# Shaping a minibinder for the gamma subunit of sarcosine oxidase

Our target is the gamma subunit of sarcosine oxidase from Rhodobacterales. The site we are looking at combines strands, short helical stretches and loops, including the start of the chain.

Here is the target: MHDLAPLTALGATTPRCDTIGTITIAENPDVALASVAARRGQSAPCAAALAAWLDAPAPGIAEHSGTHMAAFWLGPDMWMLEAPFATREGMAQDLAQRLKGMASVTEQTDAWARFDLSGDGLADMLARLTNLDLATLPQRFARRTVMEHVGCYLLRRDAGYSIYGPRSSAGSLHHALRLAAGAL

And here is our starting minibinder, 94 residues long: SPLRKKNAFYMVELLDEKAPSPDVPPVRAQMLQNADGKLKVFVYVRPKGAKRARDPDTDKDPDNITVTENPDGTYTILVDDPKGPITITVRALD

Computed backbone of the complex, before any changes:
């Protein structure tokens, strides 16, 4: 595994950005990711250390928190940490030292594709893709769902949505997003 | 078993890695379960100093990847690399 050139999840040297009607679908490969799984008996210390790391409360159930340093809930005692890749490429190693004895930390940056959705009509677009009832969910929800047979995480942001899917499924997920936007 | 769900992906925890030399970049895996229930494993690396990952050359040919379920429920993934075999031990997180 040498001489590999870096490519986006969609297989290009630059991230893709599509505008379809009023909707923009932007591939975002510039996020560092690390998963944190609290060890048995360490949930409270781990959550407290994450809150200090974020300078914000650790995410509640099926929610996200933070801004520049951010996180979303993956499941009981599990979180994904997000940060800008340009300044935080080494985040997983730093978290592993900060959380030593409290959690298992795994580098996740290259396991996922992220798409950011913005524009008008996003609720109607997403209703074609997910069975989640968006109107009943908290403003800052982070939920696992399925979109055209691709498991993913859907996050509501202040000005749109972010979707994380497996890197290996990025093409299928992106195709589904484009079709849903085009069908509006 | 955490690998029973159809069309599912699993968060993967790295437990151990053995590589033939320090020059081999770290290998990570993602585990998916197909609609037919078969396990599909994708491996990826980030070359040292690179800003983004690339799927390894073995991603196009899964015969370069061997997956063994261990008695404790973890998985050993062997990647057949030209510089020598890379072995990782992982746990699928539910």
């Amino acid at each position: 595994m040498h001489d590999l050139a870096p490519l986006t999840a969609l297989g290009a040297t630059t991230p893709r950005c599509d505008t379809i009607g009023t909707i923009t679908i932007a591939e975002n490969p510039d996020v560092a990711l690390a998963s944190v799984a609290a060890r048995r008996g360490q949930s409270a210390p781990c959550a407290a250390a994450l809150a200090a790391w974020l300078d914000a409360p650790a995410p509640g159930i099926a929610e996200h928190s933070g801004t520049h340093m951010a996180a979303f809930w993956l499941g009981p005692d599990m979180w994904m940490l997000e940060a800008p890749f340009a300044t935080r490429e080494g985040m997983a190693q730093d978290l592993a030292q900060r959380l030593k004895g409290m959690a298992s930390v795994t580098e996740q940056t290259d396991a996922w594709a992220r798409f950011d959705l913005s524009g008008d009509g996003l609720a109607d677009m997403l209703a074609r893709l997910t069975n989640l009832d968006l109107a009943t969910l908290p403003q800052r929800f982070a939920r696992r769902t399925v979109m055209e047979h691709v498991g993913c995480y859907l996050l509501r942001r202040d000005a749109g949505y972010s979707i994380y899917g497996p890197r290996s499924s990025a093409g299928s997920l992106h195709h589904a997003l484009r079709l849903a936007a085009g069908a509006l | 078993s955490p690998l029973r769900k159809k069309n599912a992906f699993y968060m993967v925890e790295l437990l151990d890695e053995k590589a033939p030399s320090p020059d081999v970049p770290p290998v990570r895996a993602q585990m998916l379960q197909n609609a037919d229930g078969k396990l599909k494993v994708f491996v990826y690396v980030r070359p040292k100093g690179a800003k983004r990952a690339r799927d390894p050359d073995t991603d196009k040919d899964p015969d370069n990847i061997t997956v063994t379920e261990n008695p404790d429920g973890t998985y050993t993934i062997l990647v057949d690399d030209p510089k020598g075999p890379i072995t990782i031990t992982v746990r699928a997180l539910d």

Every structure and binding effect here is computed, not measured. We compare each mutant with the running best, initially this starting design.

## 1. D55Y

We begin with D55Y, which is predicted to bind more weakly. The binder's loop aspartate only grazes target L4, and the tyrosine mutant has no reliable modelled placement. That faint contact does not explain the loss. We keep D55.

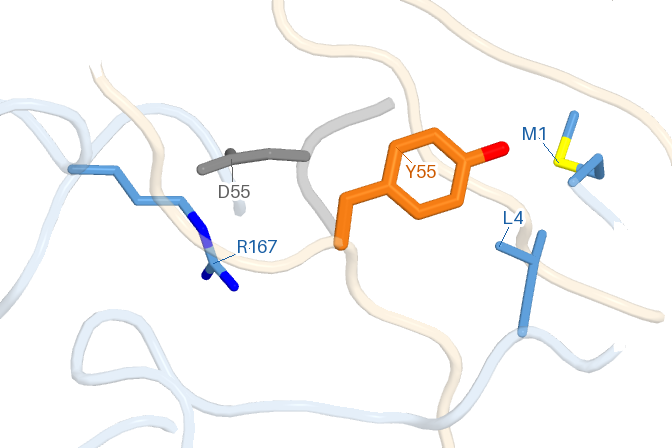
D55Y, with the old side chain in gray, the new in orange, and target M1, L4 and R167 in blue. Throughout, dashed lines are the polar contacts of just the one model drawn; the text goes by what most predictions agree on, which may be fewer bonds.

## 2. A50I

With A50I, predicted affinity falls. The binder's loop alanine just brushes target E89, and with isoleucine the binding arrangement becomes uncertain. Perhaps there is little room for a branched side chain. Alanine stays.

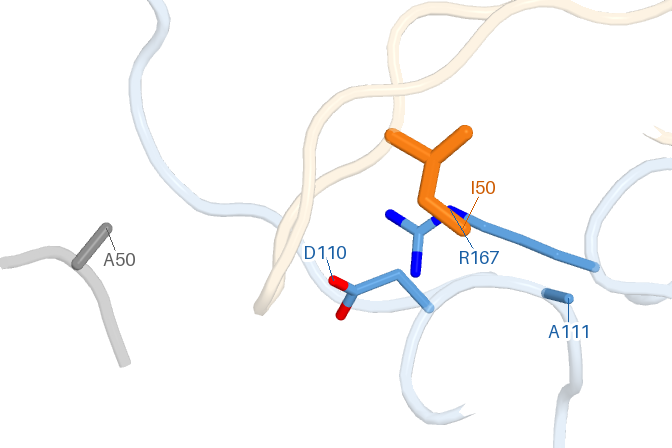
A50I, overlaid on the earlier pose, with target D110, A111 and R167.

## 3. R54I

R54I is expected to hurt. This loop arginine lightly touches target L4, A5, L7 and R167, while the mutant cannot be placed with confidence. Isoleucine's branching near the backbone may suit the loop poorly, though that is a guess. We retain arginine.

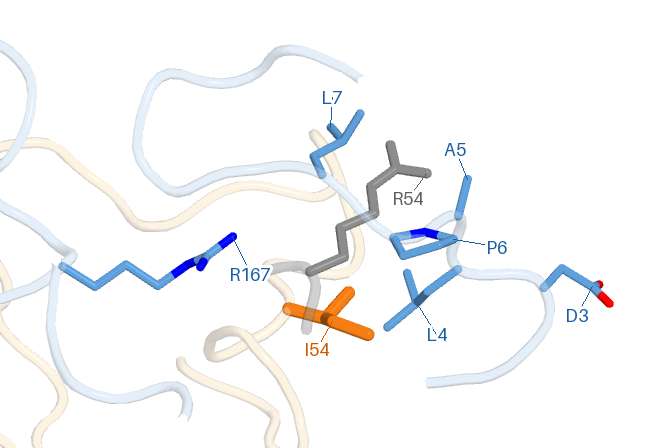
R54I, overlaid on the earlier pose, with target D3 through L7 and R167.

## 4. F42L

The F42L mutant is predicted to bind more weakly. Phenylalanine, on the binder's fourth strand, rests against target S168; leucine yields no dependable pose. A broad, flat ring may cover this target loop better, and we keep it.

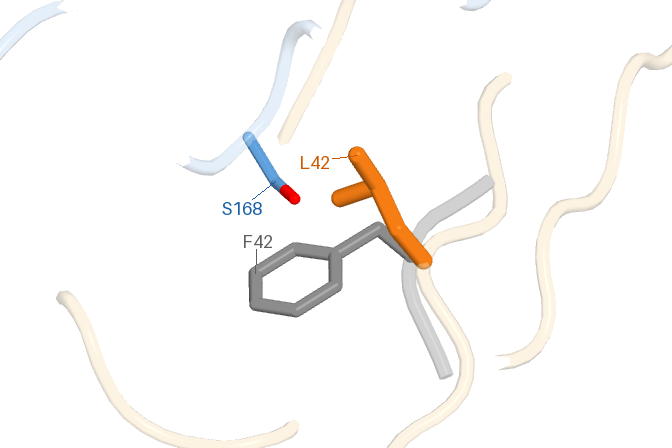
F42L, overlaid on the earlier pose, with target S168.

## 5. R28S

With R28S, predicted affinity rises sharply. The arginine, on the binder's third strand, has no lasting target contact. Serine nestles against target Q108, D110 and A111 and hydrogen-bonds to the D110 backbone. Elsewhere, binder Y44 reaches target R167, although some packing on target M1, L4 and S35 disappears. A small polar side chain probably allows a close approach that arginine obstructs. This becomes the running best.

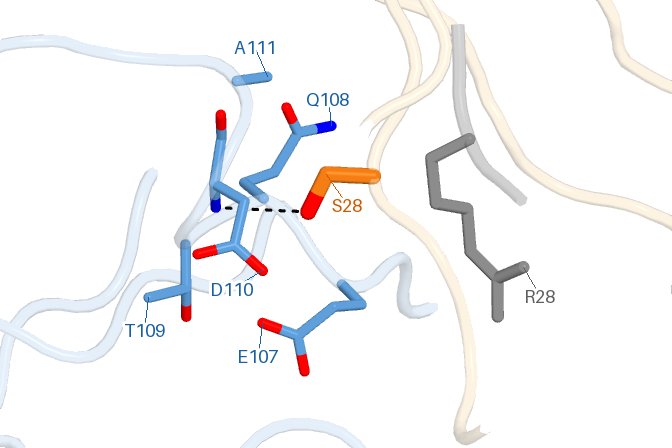
R28S beside target E107 through A111.

## 6. Q30V

Adding Q30V gives a mutant predicted to bind more tightly. Glutamine, also on the third strand, hydrogen-bonds to the backbone of target A111 and leans on target P166. Valine merely skims A111.

So why the gain? The binder shifts: its S28 gains a hydrogen bond to target D110, and its A29 settles against target D110 and A111, while its F9 and E13 lose some packing. The new seating may be worth more than the contacts given up. We carry Q30V forward.

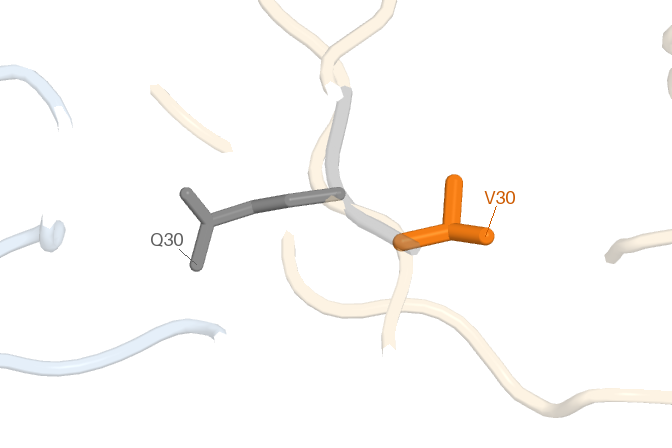
Q30V, with the old binder overlaid on the new pose and no target residue near enough to draw.

## 7. E13Y

E13Y lowers predicted affinity. Glutamate, on the binder's second strand, hydrogen-bonds to target S104. Tyrosine lies against target A37 and S104 without that bond. A carboxylate is a good partner for a serine hydroxyl, and the added packing apparently cannot replace it. E13 stays.

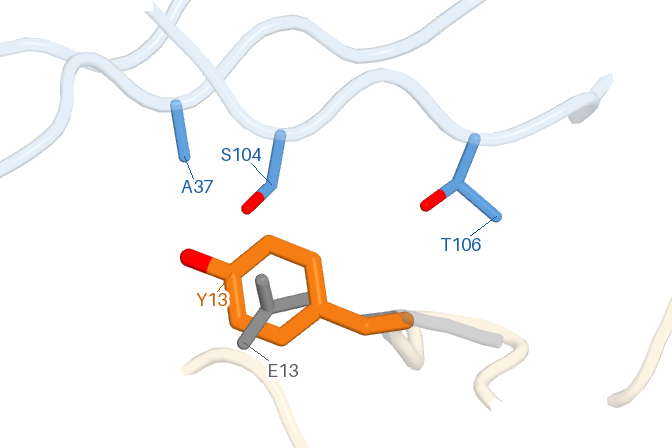
E13Y with target A37, S104 and T106.

## 8. F42T

F42T is expected to hurt badly. Where phenylalanine covers target S168, threonine makes no consistent contact. Binder R52 also loses its packing against target L7 and T8 and its salt bridge to target D30, although binder F9 and E13 regain packing. Together with leucine, this suggests that smaller side chains cannot stand in for the ring. We keep F42.

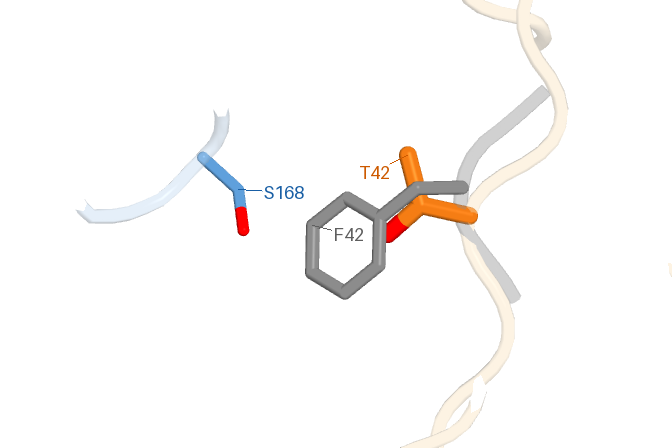
F42T with target S168.

## 9. R54Y

R54Y leaves predicted affinity about the same. In the running best, this loop arginine sits against target L4 and A5. Tyrosine preserves those contacts and hydrogen-bonds to the L4 backbone, perhaps only replacing a bond to water. Positive charge seems dispensable here, but with no gain, R54 stays.

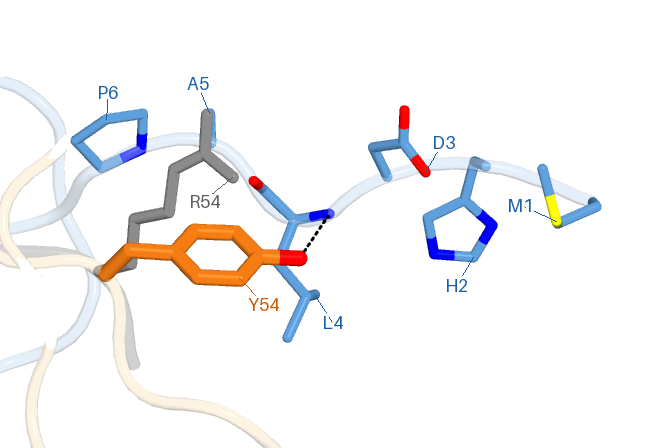
R54Y alongside target M1 through P6.

## 10. E13G

E13G is expected to hurt. Glycine gives up the hydrogen bond to target S104 and scarcely reaches target T106. Both replacements for this glutamate lose that bond, suggesting it matters. Glycine may also loosen the binder's second strand, and binder K5 now approaches the like charge of target R144. We keep E13.

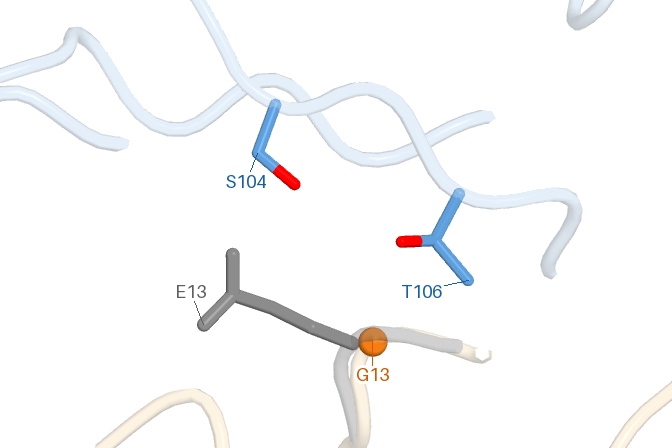
E13G with target S104 and T106.

## 11. Y44T

The Y44T mutant is predicted to bind far more weakly. Tyrosine, on the binder's fourth strand, spans target D110, A111 and R167. Threonine reaches only D110, though it hydrogen-bonds to that backbone. The binder moves, losing hydrogen bonds from its V12 to target Q108 and its E13 to target S104. The large ring probably helps seat the whole interface, and we retain it.

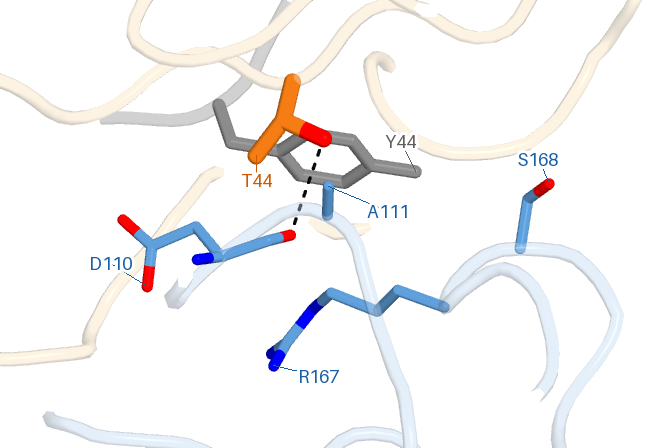
Y44T with target D110, A111, R167 and S168.

## 12. V45I+D55F

With V45I+D55F, predicted affinity falls steeply. On the binder's fourth strand, isoleucine trades valine's contact with target M1 for target L4. Binder loop residue D55 by now forms a salt bridge with target R167, which phenylalanine exchanges for a glancing touch on L4. Losing that charge pair is a plausible cause, but we cannot separate the substitutions. Neither is kept.

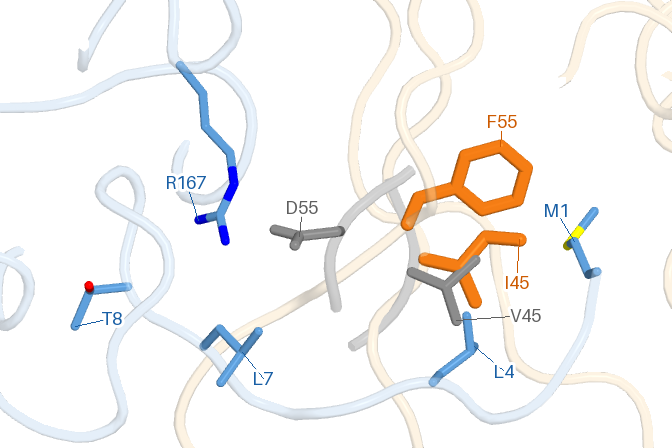
V45I+D55F with target M1, L4, L7, T8 and R167.

## 13. A29G+R52Y

The A29G+R52Y mutant is predicted to bind more tightly. On the third strand, alanine's packing against target D110 and A111 fades to a light touch with glycine. In the loop, tyrosine keeps arginine's contacts with target P6, L7, T8 and P29, adds target T13 and loses the salt bridge to target D30. Binder M11, E13 and L14 also gain packing. This comparison alone cannot assign credit, and both substitutions enter the running best.

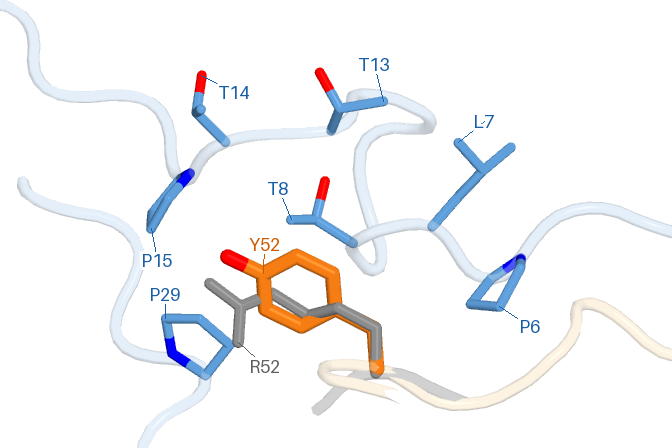
R52Y with target P6, L7, T8, T13 and P29.

## 14. P56F

P56F is expected to hurt greatly. The binder's loop proline hardly meets target L4, and the mutant has no trustworthy placement. Proline restricts the backbone, so it may hold this loop in shape, or phenylalanine may simply be too large. Proline stays.

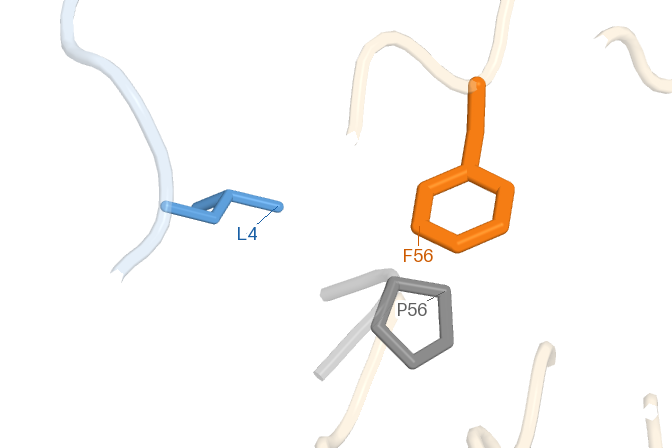
P56F, overlaid on the earlier pose, with target L4.

## 15. Y52R

With Y52R, predicted affinity is essentially unchanged. Arginine gives up target T13, restores the salt bridge to target D30 and keeps the rest of tyrosine's contacts. Because binder G29 remains, this reversal suggests that A29G supplies the earlier gain, perhaps by easing a tight fit. The running best retains Y52.

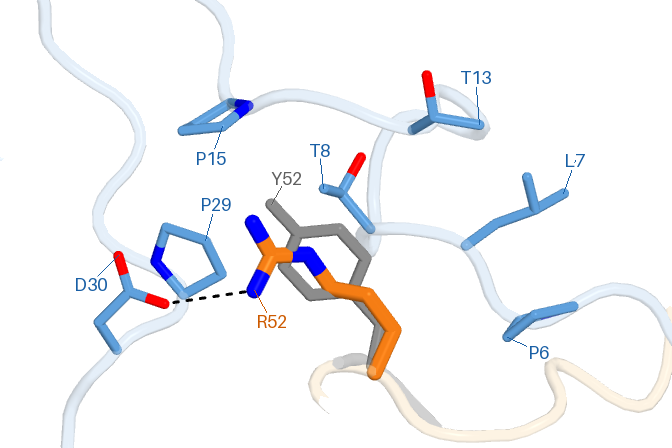
Y52R with target P6, L7, T8, T13, P29 and D30.

## 16. L93F

The L93F mutant is predicted to bind about as tightly as the running best. Leucine, in the binder's terminal loop, rests on target M78. Phenylalanine also reaches target A37, but binder M11 loses target Y153 and binder P82 loses target M1. These changes may cancel. We keep L93.

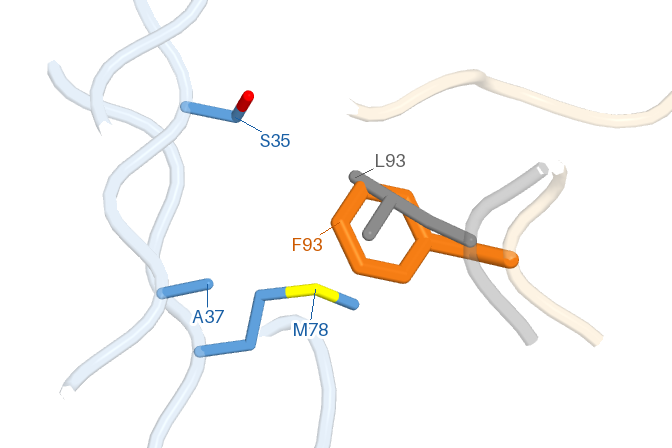
L93F with target S35, A37 and M78.

## What this target wants

The overall best design carries R28S+A29G+Q30V+R52Y and is predicted to bind far more tightly than the start.

Here is its sequence: SPLRKKNAFYMVELLDEKAPSPDVPPVSGVMLQNADGKLKVFVYVRPKGAKYARDPDTDKDPDNITVTENPDGTYTILVDDPKGPITITVRALD

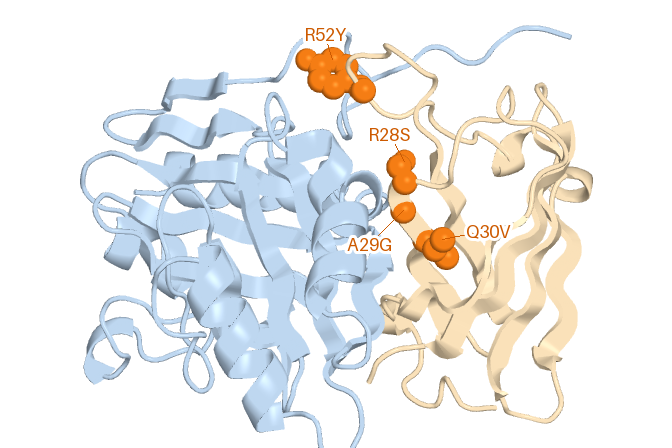
The final complex, with the target pale blue, the binder pale orange and side chains that differ from the start as orange spheres.

The predictions favor small residues where the binder's third strand meets the target's helical T109 to A111: serine at 28 for hydrogen bonding, glycine at 29 and valine at 30. Alongside, they favor aromatic rings, with binder F42 on target S168 and binder Y44 across target D110, A111 and R167.

They also favor binder E13 as a hydrogen-bond partner for target S104. Around these, the modelled interface uses hydrophobic binder M11 against target L74, W112 and Y153, and positive binder R46 against target D110. Binder positions 52 and 54 accept arginine or tyrosine, and 93 accepts leucine or phenylalanine.

The predictions argue against shrinking the binder's rings at 42 and 44, removing its glutamate at 13, or putting bulky hydrophobic side chains at loop positions 50, 55 and 56.